Nanobody substitutions against a DUF1659 protein

The target is a DUF1659 domain-containing protein from Thermosyntropha, possibly just one domain of it. The binding site lies mostly on beta strands and mixes hydrophobic and charged side chains.

Target sequence: MAQSIPVQNDLVVLLENGTSTTGRPLTKRLSYKNVKLTASDDDVYAVAQGIIGLQEKNSLAVYKVSTVEITE

Starting nanobody: DVQLVESGGGLVQAGGSLGLSCAASGTISNILFVGWYRQAPGKQREMVATSTRDGIADYADSAKGRFTISRDNAKNTVYLQMNSLKPEDTAVYYCNYDVPLTDSDREDYWGQGTQVTVSS

Backbone model:
């Protein structure tokens, strides 16, 4: 039976970044690698909001990107 | 899977109004943008209107002041109200639900389109 083992979390903040020449919305990704695996989502979100408050561009989303190892 | 179905297209006289709607047949979490695009015969598909999840809209110059994008998240539906229609607005109109993780890494969904024809 396969198992998933967490190995890395990254905090990602997506910001608005204008439009392409064809009019599609563009984004800017701010990535902060190696967030502690034990950090709560509340703490991660609070840090993200602090970062967002220092940006001139509007935020679109906050992600926690988790890498897991799949083993038997 | 998610399917988008546009409706509200048709034939209208110049100066008239038409309301388009686009219903999603499923739940799409993480949608960051919704939009309306159009393609006239022999031309490339072009953006008409987009809106963020929070309702911040952007419009092509040709649509500003005449068209209004809106959405009803409870109904999984996006709308385009088109006023003061001109013959050059004649096109197939497509709705788009967009999850742009990066500029080059996107997951998006398109409807099959609805024809809008504006007669002079």
């Amino acid at each position: 039976m396969a198992q998933s083992i967490p190995v890395q979390n990254d905090l990602v903040v997506l910001l608005e970044n204008g439009t392409s020449t064809t009019g599609r919305p563009l984004t800017k990704r701010l990535s902060y690698k190696n967030v502690k695996l034990t950090a709560s989502d509340d703490d991660v979100y609070a840090v993200a909001q602090g970062i967002i408050g220092l940006q001139e561009k509007n935020s679109l989303a906050v992600y926690k990107v988790s890498t897991v190892e799949i083993t038997e | 899977d998610v399917q988008l179905v546009e409706s509200g297209g048709g034939l209208v006289q110049a100066g008239g109004s038409l309301g388009l709607s686009c219903a999603a047949s499923g739940t799409i979490s993480n949608i960051l943008f919704v939009g309306w695009y159009r393609q006239a015969p022999g031309k490339q598909r072009e953006m008409v209107a987009t809106s963020t999840r929070d309702g911040i809209a952007d419009y092509a110059d040709s649509a500003k002041g005449r068209f209004t994008i809106s959405r009803d998240n409870a109904k999984n539906t996006v709308y385009l109200q088109m006023n003061s229609l001109k013959p050059e607005d004649t096109a197939v109109y497509y709705c788009n639900y967009d999850v742009p993780l990066t500029d080059s890494d996107r997951e998006d969904y398109w409807g099959q389109g609805t024809q809008v024809t504006v007669s002079s």

Residues are numbered sequentially along each chain, not by an antibody scheme. All structures and binding outcomes here are computed, and none is measured in an assay. Each design is made from the parent, the best design so far, and compared with it.

1. In the nanobody, Arg53 of CDR2 hydrogen-bonds to the backbone of target Leu60, and Asn96 of CDR3 grazes target Arg24. True or false: R53N with N96R weakens predicted binding. Result: True, by a wide margin. No reliable complex emerges. The shorter Asn53 may not reach its partner, or target Arg24 may repel the new arginine.

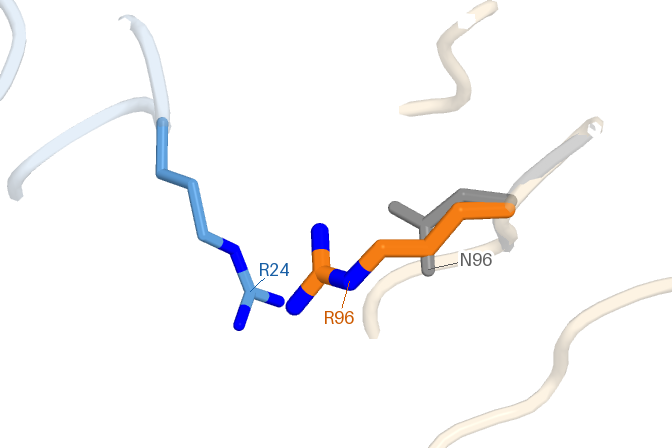
N96R laid onto the parent's pose beside target Arg24, with the old side chain gray, the new one orange and target residues blue. These views use one predicted model apiece and draw its polar contacts as dashes; a bond that most other predictions lack is treated as absent in the text.

2. Binder Phe33, in CDR1, rests on target Pro25 and Leu60. In CDR3, Asp98 and Asp108 form salt bridges with target Arg24, while Arg106 hydrogen-bonds to the backbone of target Pro25. How do F33Y, D98E, R106T and D108Y together change binding? Result: They severely erode predicted binding, leaving the pose uncertain. Disturbing the charged cluster around target Arg24 is a plausible cause.

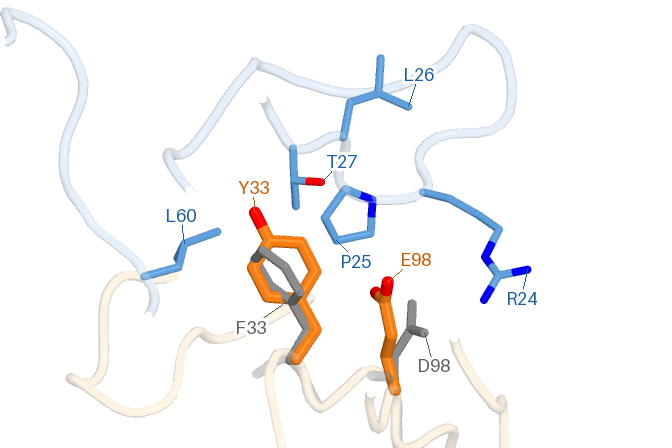
F33Y and D98E laid onto the parent's pose, near target Arg24, Pro25 and Leu60.

3. Binder Asn96 only brushes target Arg24, as Leu101 does target Leu14 and Arg29. What is the impact of N96W with L101V? Result: Predicted binding strength is about the same, and the parent stays. Trp96 lies against target Pro25, and Val101 makes no lasting contact. Gains and losses elsewhere in the interface may cancel.

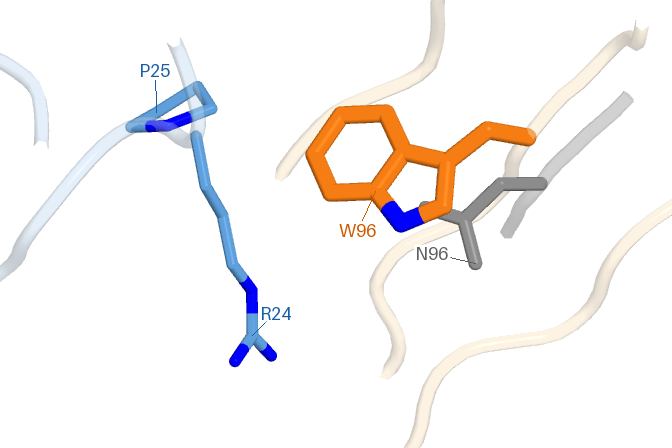
N96W with target Arg24 and Pro25.

4. Binder Asp54, in CDR2, has no consistent partner. Asp103, in CDR3, touches target Leu26 and hydrogen-bonds to the backbone of target Thr27. Can I make D54F and D103P without losing binding? Result: Yes, binding is predicted to improve, and this becomes the parent. Phe54 covers target Leu60, Pro103 meets target Tyr63, and binder Leu32 and Thr52 gain contacts too. Nonpolar rings probably suit these surfaces better than carboxylates, which are costly to bury.

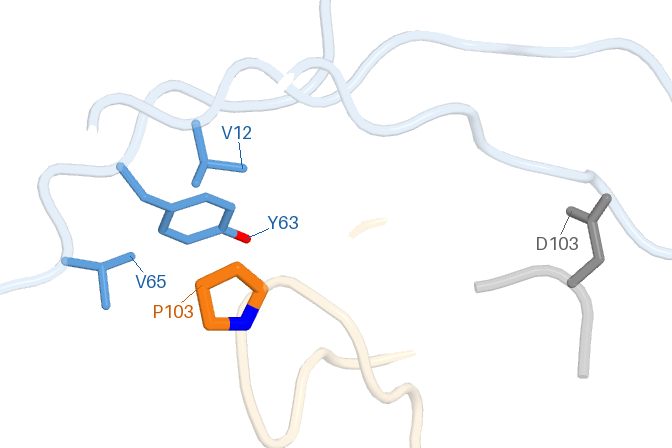
D103P near target Val12, Tyr63 and Val65, with the old binder laid onto the new pose.

5. Binder Leu32, in CDR1, sits against target Leu14, and Arg106 bonds to the backbone of target Pro25. True or false: L32W with R106I weakens predicted binding. Result: True, greatly, and no dependable pose is found. Tryptophan may be too bulky. Isoleucine removes a like charge near target Arg24, but its side chain cannot donate a hydrogen bond.

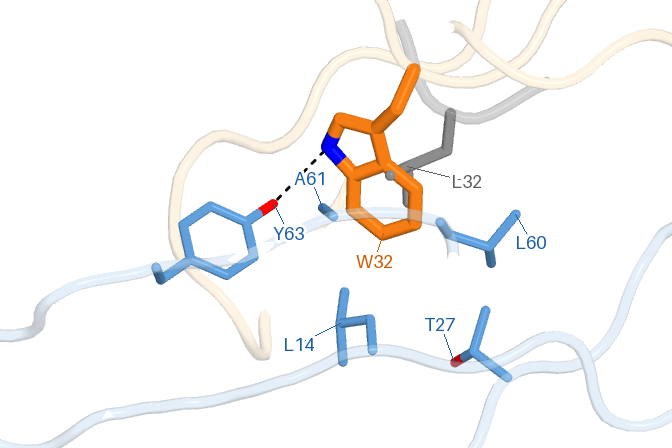
L32W with target Leu14, Leu60 and Tyr63.

6. Binder Phe33 touches target Pro25, Thr27 and Leu60, and Thr52 touches target Glu16 and Leu60. In CDR3, Thr102 has no regular partner and Ser104 skims target Arg29. How do F33Y, T52N, T102S and S104Y change binding? Result: They boost predicted binding, and all are carried forward. Tyr33 and Asn52 hydrogen-bond to target Glu16, while Ser102 stays free. Tyr104 spreads over target Val12, Arg29 and Val65, with a backbone hydrogen bond to that arginine. Satisfying the glutamate and covering more surface may both help. F33Y also appeared in design 2, so its companions evidently matter.

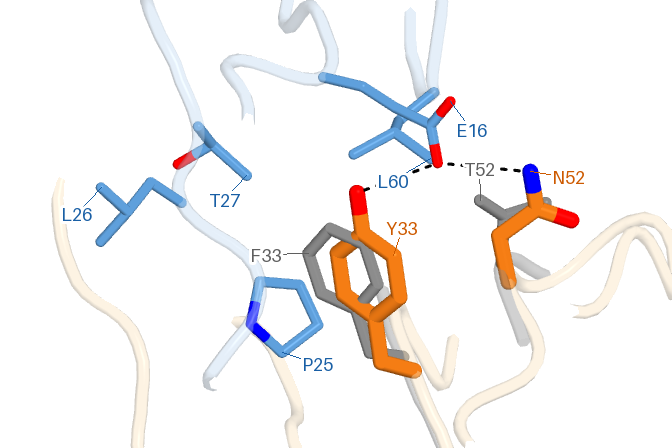
F33Y and T52N with target Glu16, Pro25 and Leu60.

7. Binder Tyr33 bonds to target Glu16 and touches target Pro25 and Leu60, the leucine that Phe54 also covers. What is the impact of Y33G with F54H? Result: Predicted binding strength falls steeply, with no trustworthy pose. Glycine removes both ring and hydroxyl, and the more polar histidine may be a poorer partner for leucine.

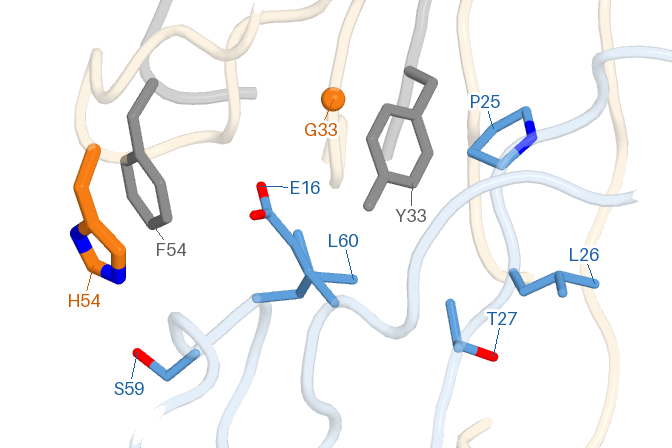
Y33G and F54H near target Glu16, Pro25 and Leu60.

8. Binder Leu32 contacts target Leu14, and Asp98 pairs with target Arg24. Can I make L32V and D98F without losing binding? Result: No, a large drop is predicted. Val32 touches target Leu60 instead, Phe98 meets target Thr27, and binder Phe54 leaves target Leu60. The smaller valine or the bulky ring may shift how the nanobody sits.

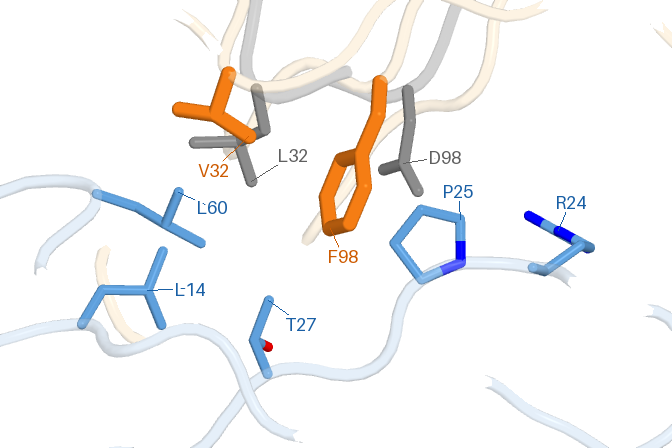
L32V and D98F with target Leu14, Arg24, Thr27 and Leu60.

9. Binder Tyr33 bonds to target Glu16, Thr50 in CDR2 touches target Pro25, Asp98 pairs with target Arg24, and Tyr104 lies across target Val12, Arg29 and Val65. True or false: Y33L, T50L, D98E and Y104F together weaken predicted binding. Result: True, drastically, and the model cannot place the binder with confidence. Leu33 cannot bond to the glutamate and Leu50 may crowd the proline, though neither effect is isolated.

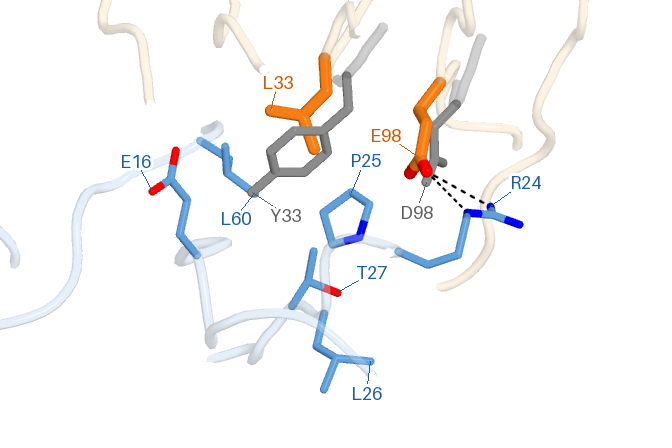
Y33L and D98E near target Glu16, Arg24 and Pro25.

10. Binder Asn52 bonds to target Glu16, Phe54 covers target Leu60, Pro100 grazes target Tyr63, and Tyr104 spans target Val12, Arg29 and Val65. How do N52T, F54L, P100G and Y104D change binding? Result: They erode predicted binding. Asp104 gains a salt bridge to target Arg29 and Gly100 a backbone hydrogen bond to target Tyr63. However, Thr52 trades the glutamate for target Leu60, and Leu54 loses contact. The new polar links apparently do not repay what is lost.

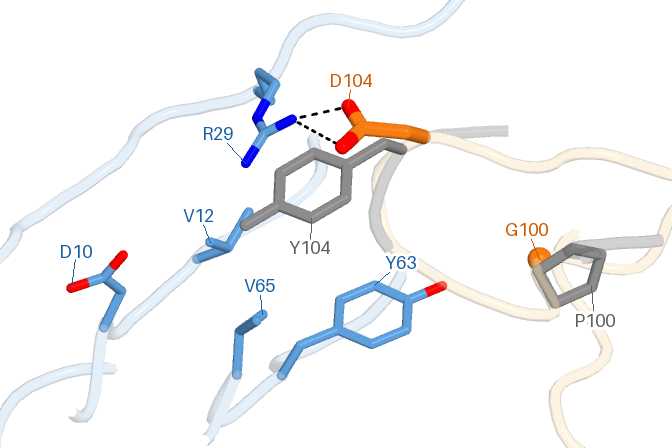
Y104D and P100G with target Val12, Arg29, Tyr63 and Val65.

11. Binder Arg53 touches target Leu60 and bonds to its backbone, while Asp98 pairs with target Arg24. What is the impact of R53P with D98S? Result: Predicted binding strength decreases. Pro53 still touches the leucine but cannot donate a hydrogen bond, and Ser98 hardly reaches the arginine. Both give up an interaction without a replacement, which may explain the decline.

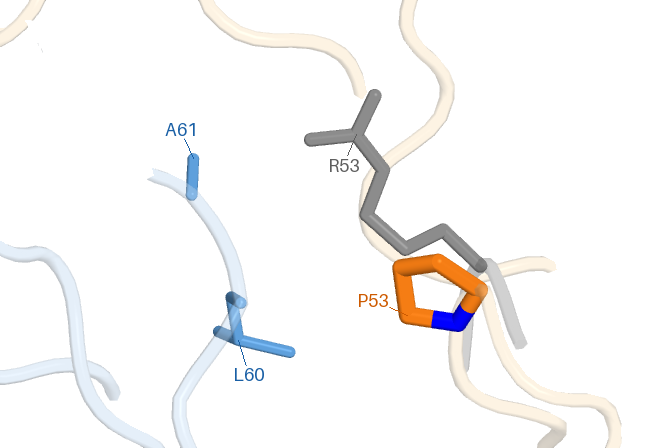
R53P with target Leu60 and Ala61.

12. Binder Tyr33 and Thr50 both touch target Pro25, Pro103 rests on target Tyr63 and Val65, and Asp108 pairs with target Arg24. Can I make Y33P, T50I, P103F and D108E without losing binding? Result: No, predicted binding drops sharply and the pose is unresolved. Moving prolines could reshape both CDR1 and CDR3, and the bond from Tyr33 to target Glu16 becomes impossible.

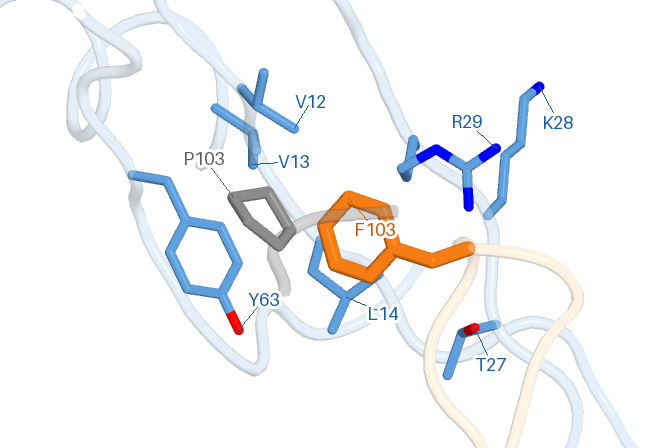
P103F laid onto the parent's pose, near target Val12, Leu14, Arg29 and Tyr63.

13. Binder Tyr33 contacts target Glu16, Pro25 and Leu60, and Tyr104 contacts target Val12, Arg29 and Val65. True or false: Y33H with Y104L weakens predicted binding. Result: True, and heavily. His33 keeps the hydrogen bond to the glutamate but misses target Leu60, while Leu104 finds no stable partner. The broad tyrosine rings seem to supply packing that these replacements cannot.

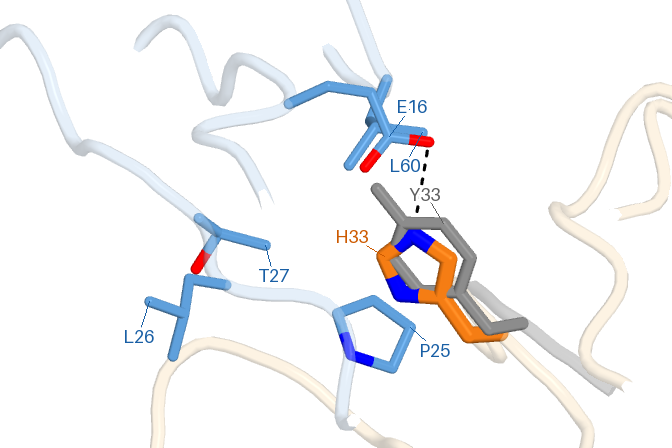
Y33H with target Glu16, Pro25 and Leu60.

14. Binder Leu32 touches target Leu14, Asn52 bonds to target Glu16, and Pro103 and Tyr104 cover the patch around target Val65. How do L32I, N52Y, P103V and Y104N change binding? Result: They badly erode predicted binding, and no credible complex forms. All three CDRs change at once, so the cause is unclear, though asparagine offers far less nonpolar surface than tyrosine.

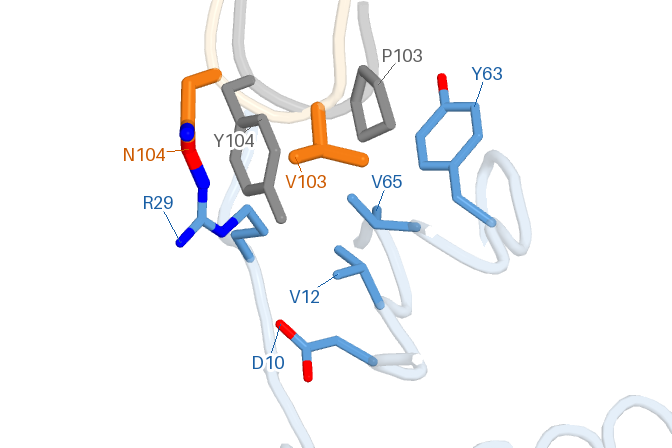
P103V and Y104N near target Val12, Arg29, Tyr63 and Val65.

15. Binder Asn52 bonds to target Glu16, and Asp98 pairs with target Arg24. What is the impact of N52H with D98W? Result: Predicted binding strength decreases greatly. His52 touches the glutamate but bonds to the backbone of target Ser59 instead, and Trp98 lies on target Pro25. Binder Tyr33 and Tyr104 each lose an interaction, suggesting that the added bulk displaces other parts of the interface.

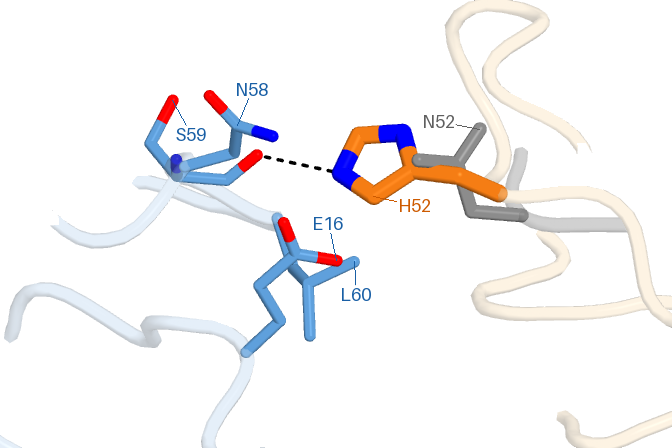
N52H with target Glu16, Ser59 and Leu60.

16. Binder Tyr33 and Asn52 both hydrogen-bond to target Glu16. Can I make Y33R and N52D without losing binding? Result: No, binding is predicted to be much weaker. Arg33 does not pair with the glutamate, instead touching target Pro25 and bonding to the backbone of target Leu26. Asp52 only skims target Ser59 and Leu60, and binder Asp58 ends up near target Glu16. The glutamate seems to have exchanged donors for repulsion.

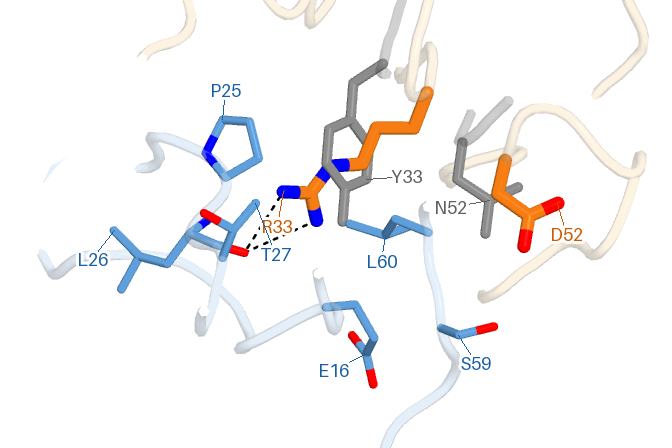
Y33R and N52D with target Glu16, Pro25, Leu26 and Leu60.

17. Binder Phe54 covers target Leu60, and Asp98 pairs with target Arg24. True or false: F54Y with D98E weakens predicted binding. Result: False; it barely shifts, and the parent stays. Glu98 keeps the salt bridge, and Tyr54 keeps its packing while bonding to the leucine's backbone. Binder Tyr104 loses much of its contact, perhaps offsetting that gain.

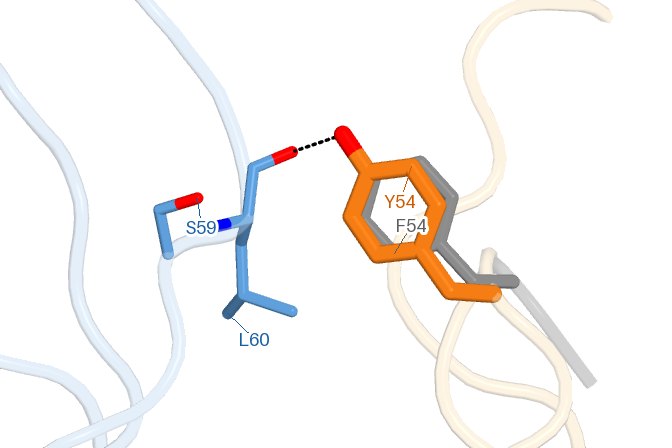
F54Y with target Ser59 and Leu60.

18. Binder Ile56, in CDR2, has no steady partner, while Asp98 pairs with target Arg24. How does I56R with D98I change binding? Result: It boosts predicted binding, giving a new parent. Arg56 forms a salt bridge with target Glu16, and Ile98 settles against target Pro25. The salt bridge from position 98 thus appears dispensable here, perhaps because binder Asp108 still pairs with the arginine. Either substitution, or both, could supply the gain.

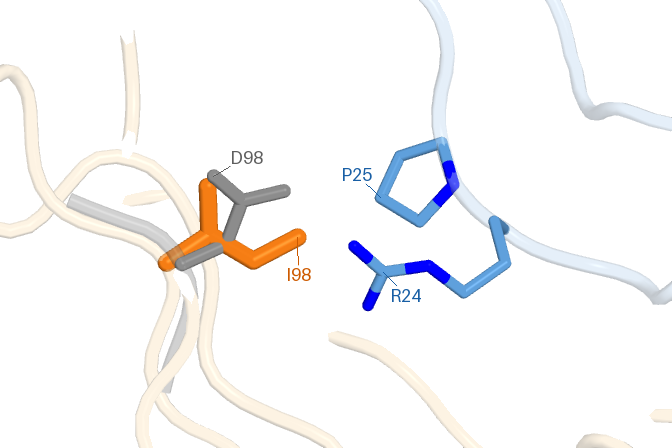
D98I with target Arg24 and Pro25.

19. Binder Asn52 bonds to target Glu16 and Ile98 touches target Pro25, while Asp58 and Ser102 have no regular partners. What is the impact of N52T, D58K, I98E and S102T? Result: Predicted binding strength falls a long way. Glu98 restores a salt bridge to target Arg24, Lys58 brushes target Gly18 and Thr19, and Thr102 stays free. Neither Thr52 nor binder Tyr33 now hydrogen-bonds to target Glu16, which may be the main cost.

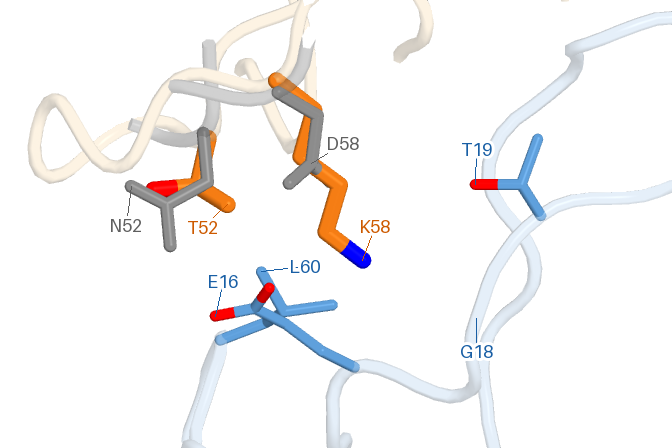
N52T and D58K with target Glu16, Gly18, Thr19 and Leu60.

The best design overall is design 18, carrying F33Y, T52N, D54F, I56R, D98I, T102S, D103P and S104Y. Its interface is modelled with confidence, and its predicted binding is far better than that of the starting nanobody.

Final sequence: DVQLVESGGGLVQAGGSLGLSCAASGTISNILYVGWYRQAPGKQREMVATSNRFGRADYADSAKGRFTISRDNAKNTVYLQMNSLKPEDTAVYYCNYIVPLSPYDREDYWGQGTQVTVSS

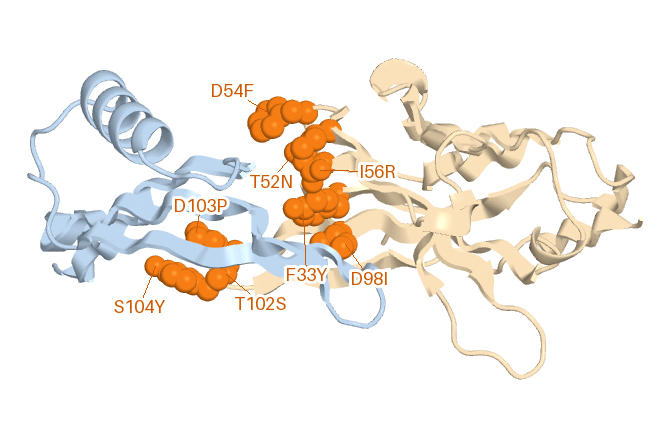
The whole final complex, with the target pale blue, the binder pale orange and side chains that differ from the start as orange spheres.

What does this target want from a binder? Substitutions always came in groups, so preferences at single positions are inferences. Around target Glu16, the predictions favor hydrogen-bond donors and positive charge: binder Tyr33, Asn52 and Arg56. They favor nonpolar cover nearby, with binder Leu32 on target Leu14, Tyr33 and Ile98 on target Pro25, and an aromatic ring at binder position 54, phenylalanine or perhaps tyrosine, on target Leu60. Binder Pro103 and Tyr104 suit the patch formed by target Val12, Arg29, Tyr63 and Val65.

The predictions also favor keeping binder Arg53 and Arg106, which bond to the target's backbone, and Asp108, which pairs with target Arg24. They weigh against replacing either Tyr33 or Tyr104, putting an acid or a ring at binder position 52, enlarging Thr50, or placing a bulky aromatic at 98. A new salt bridge does not guarantee better predicted binding when packing or hydrogen bonds are lost along with it.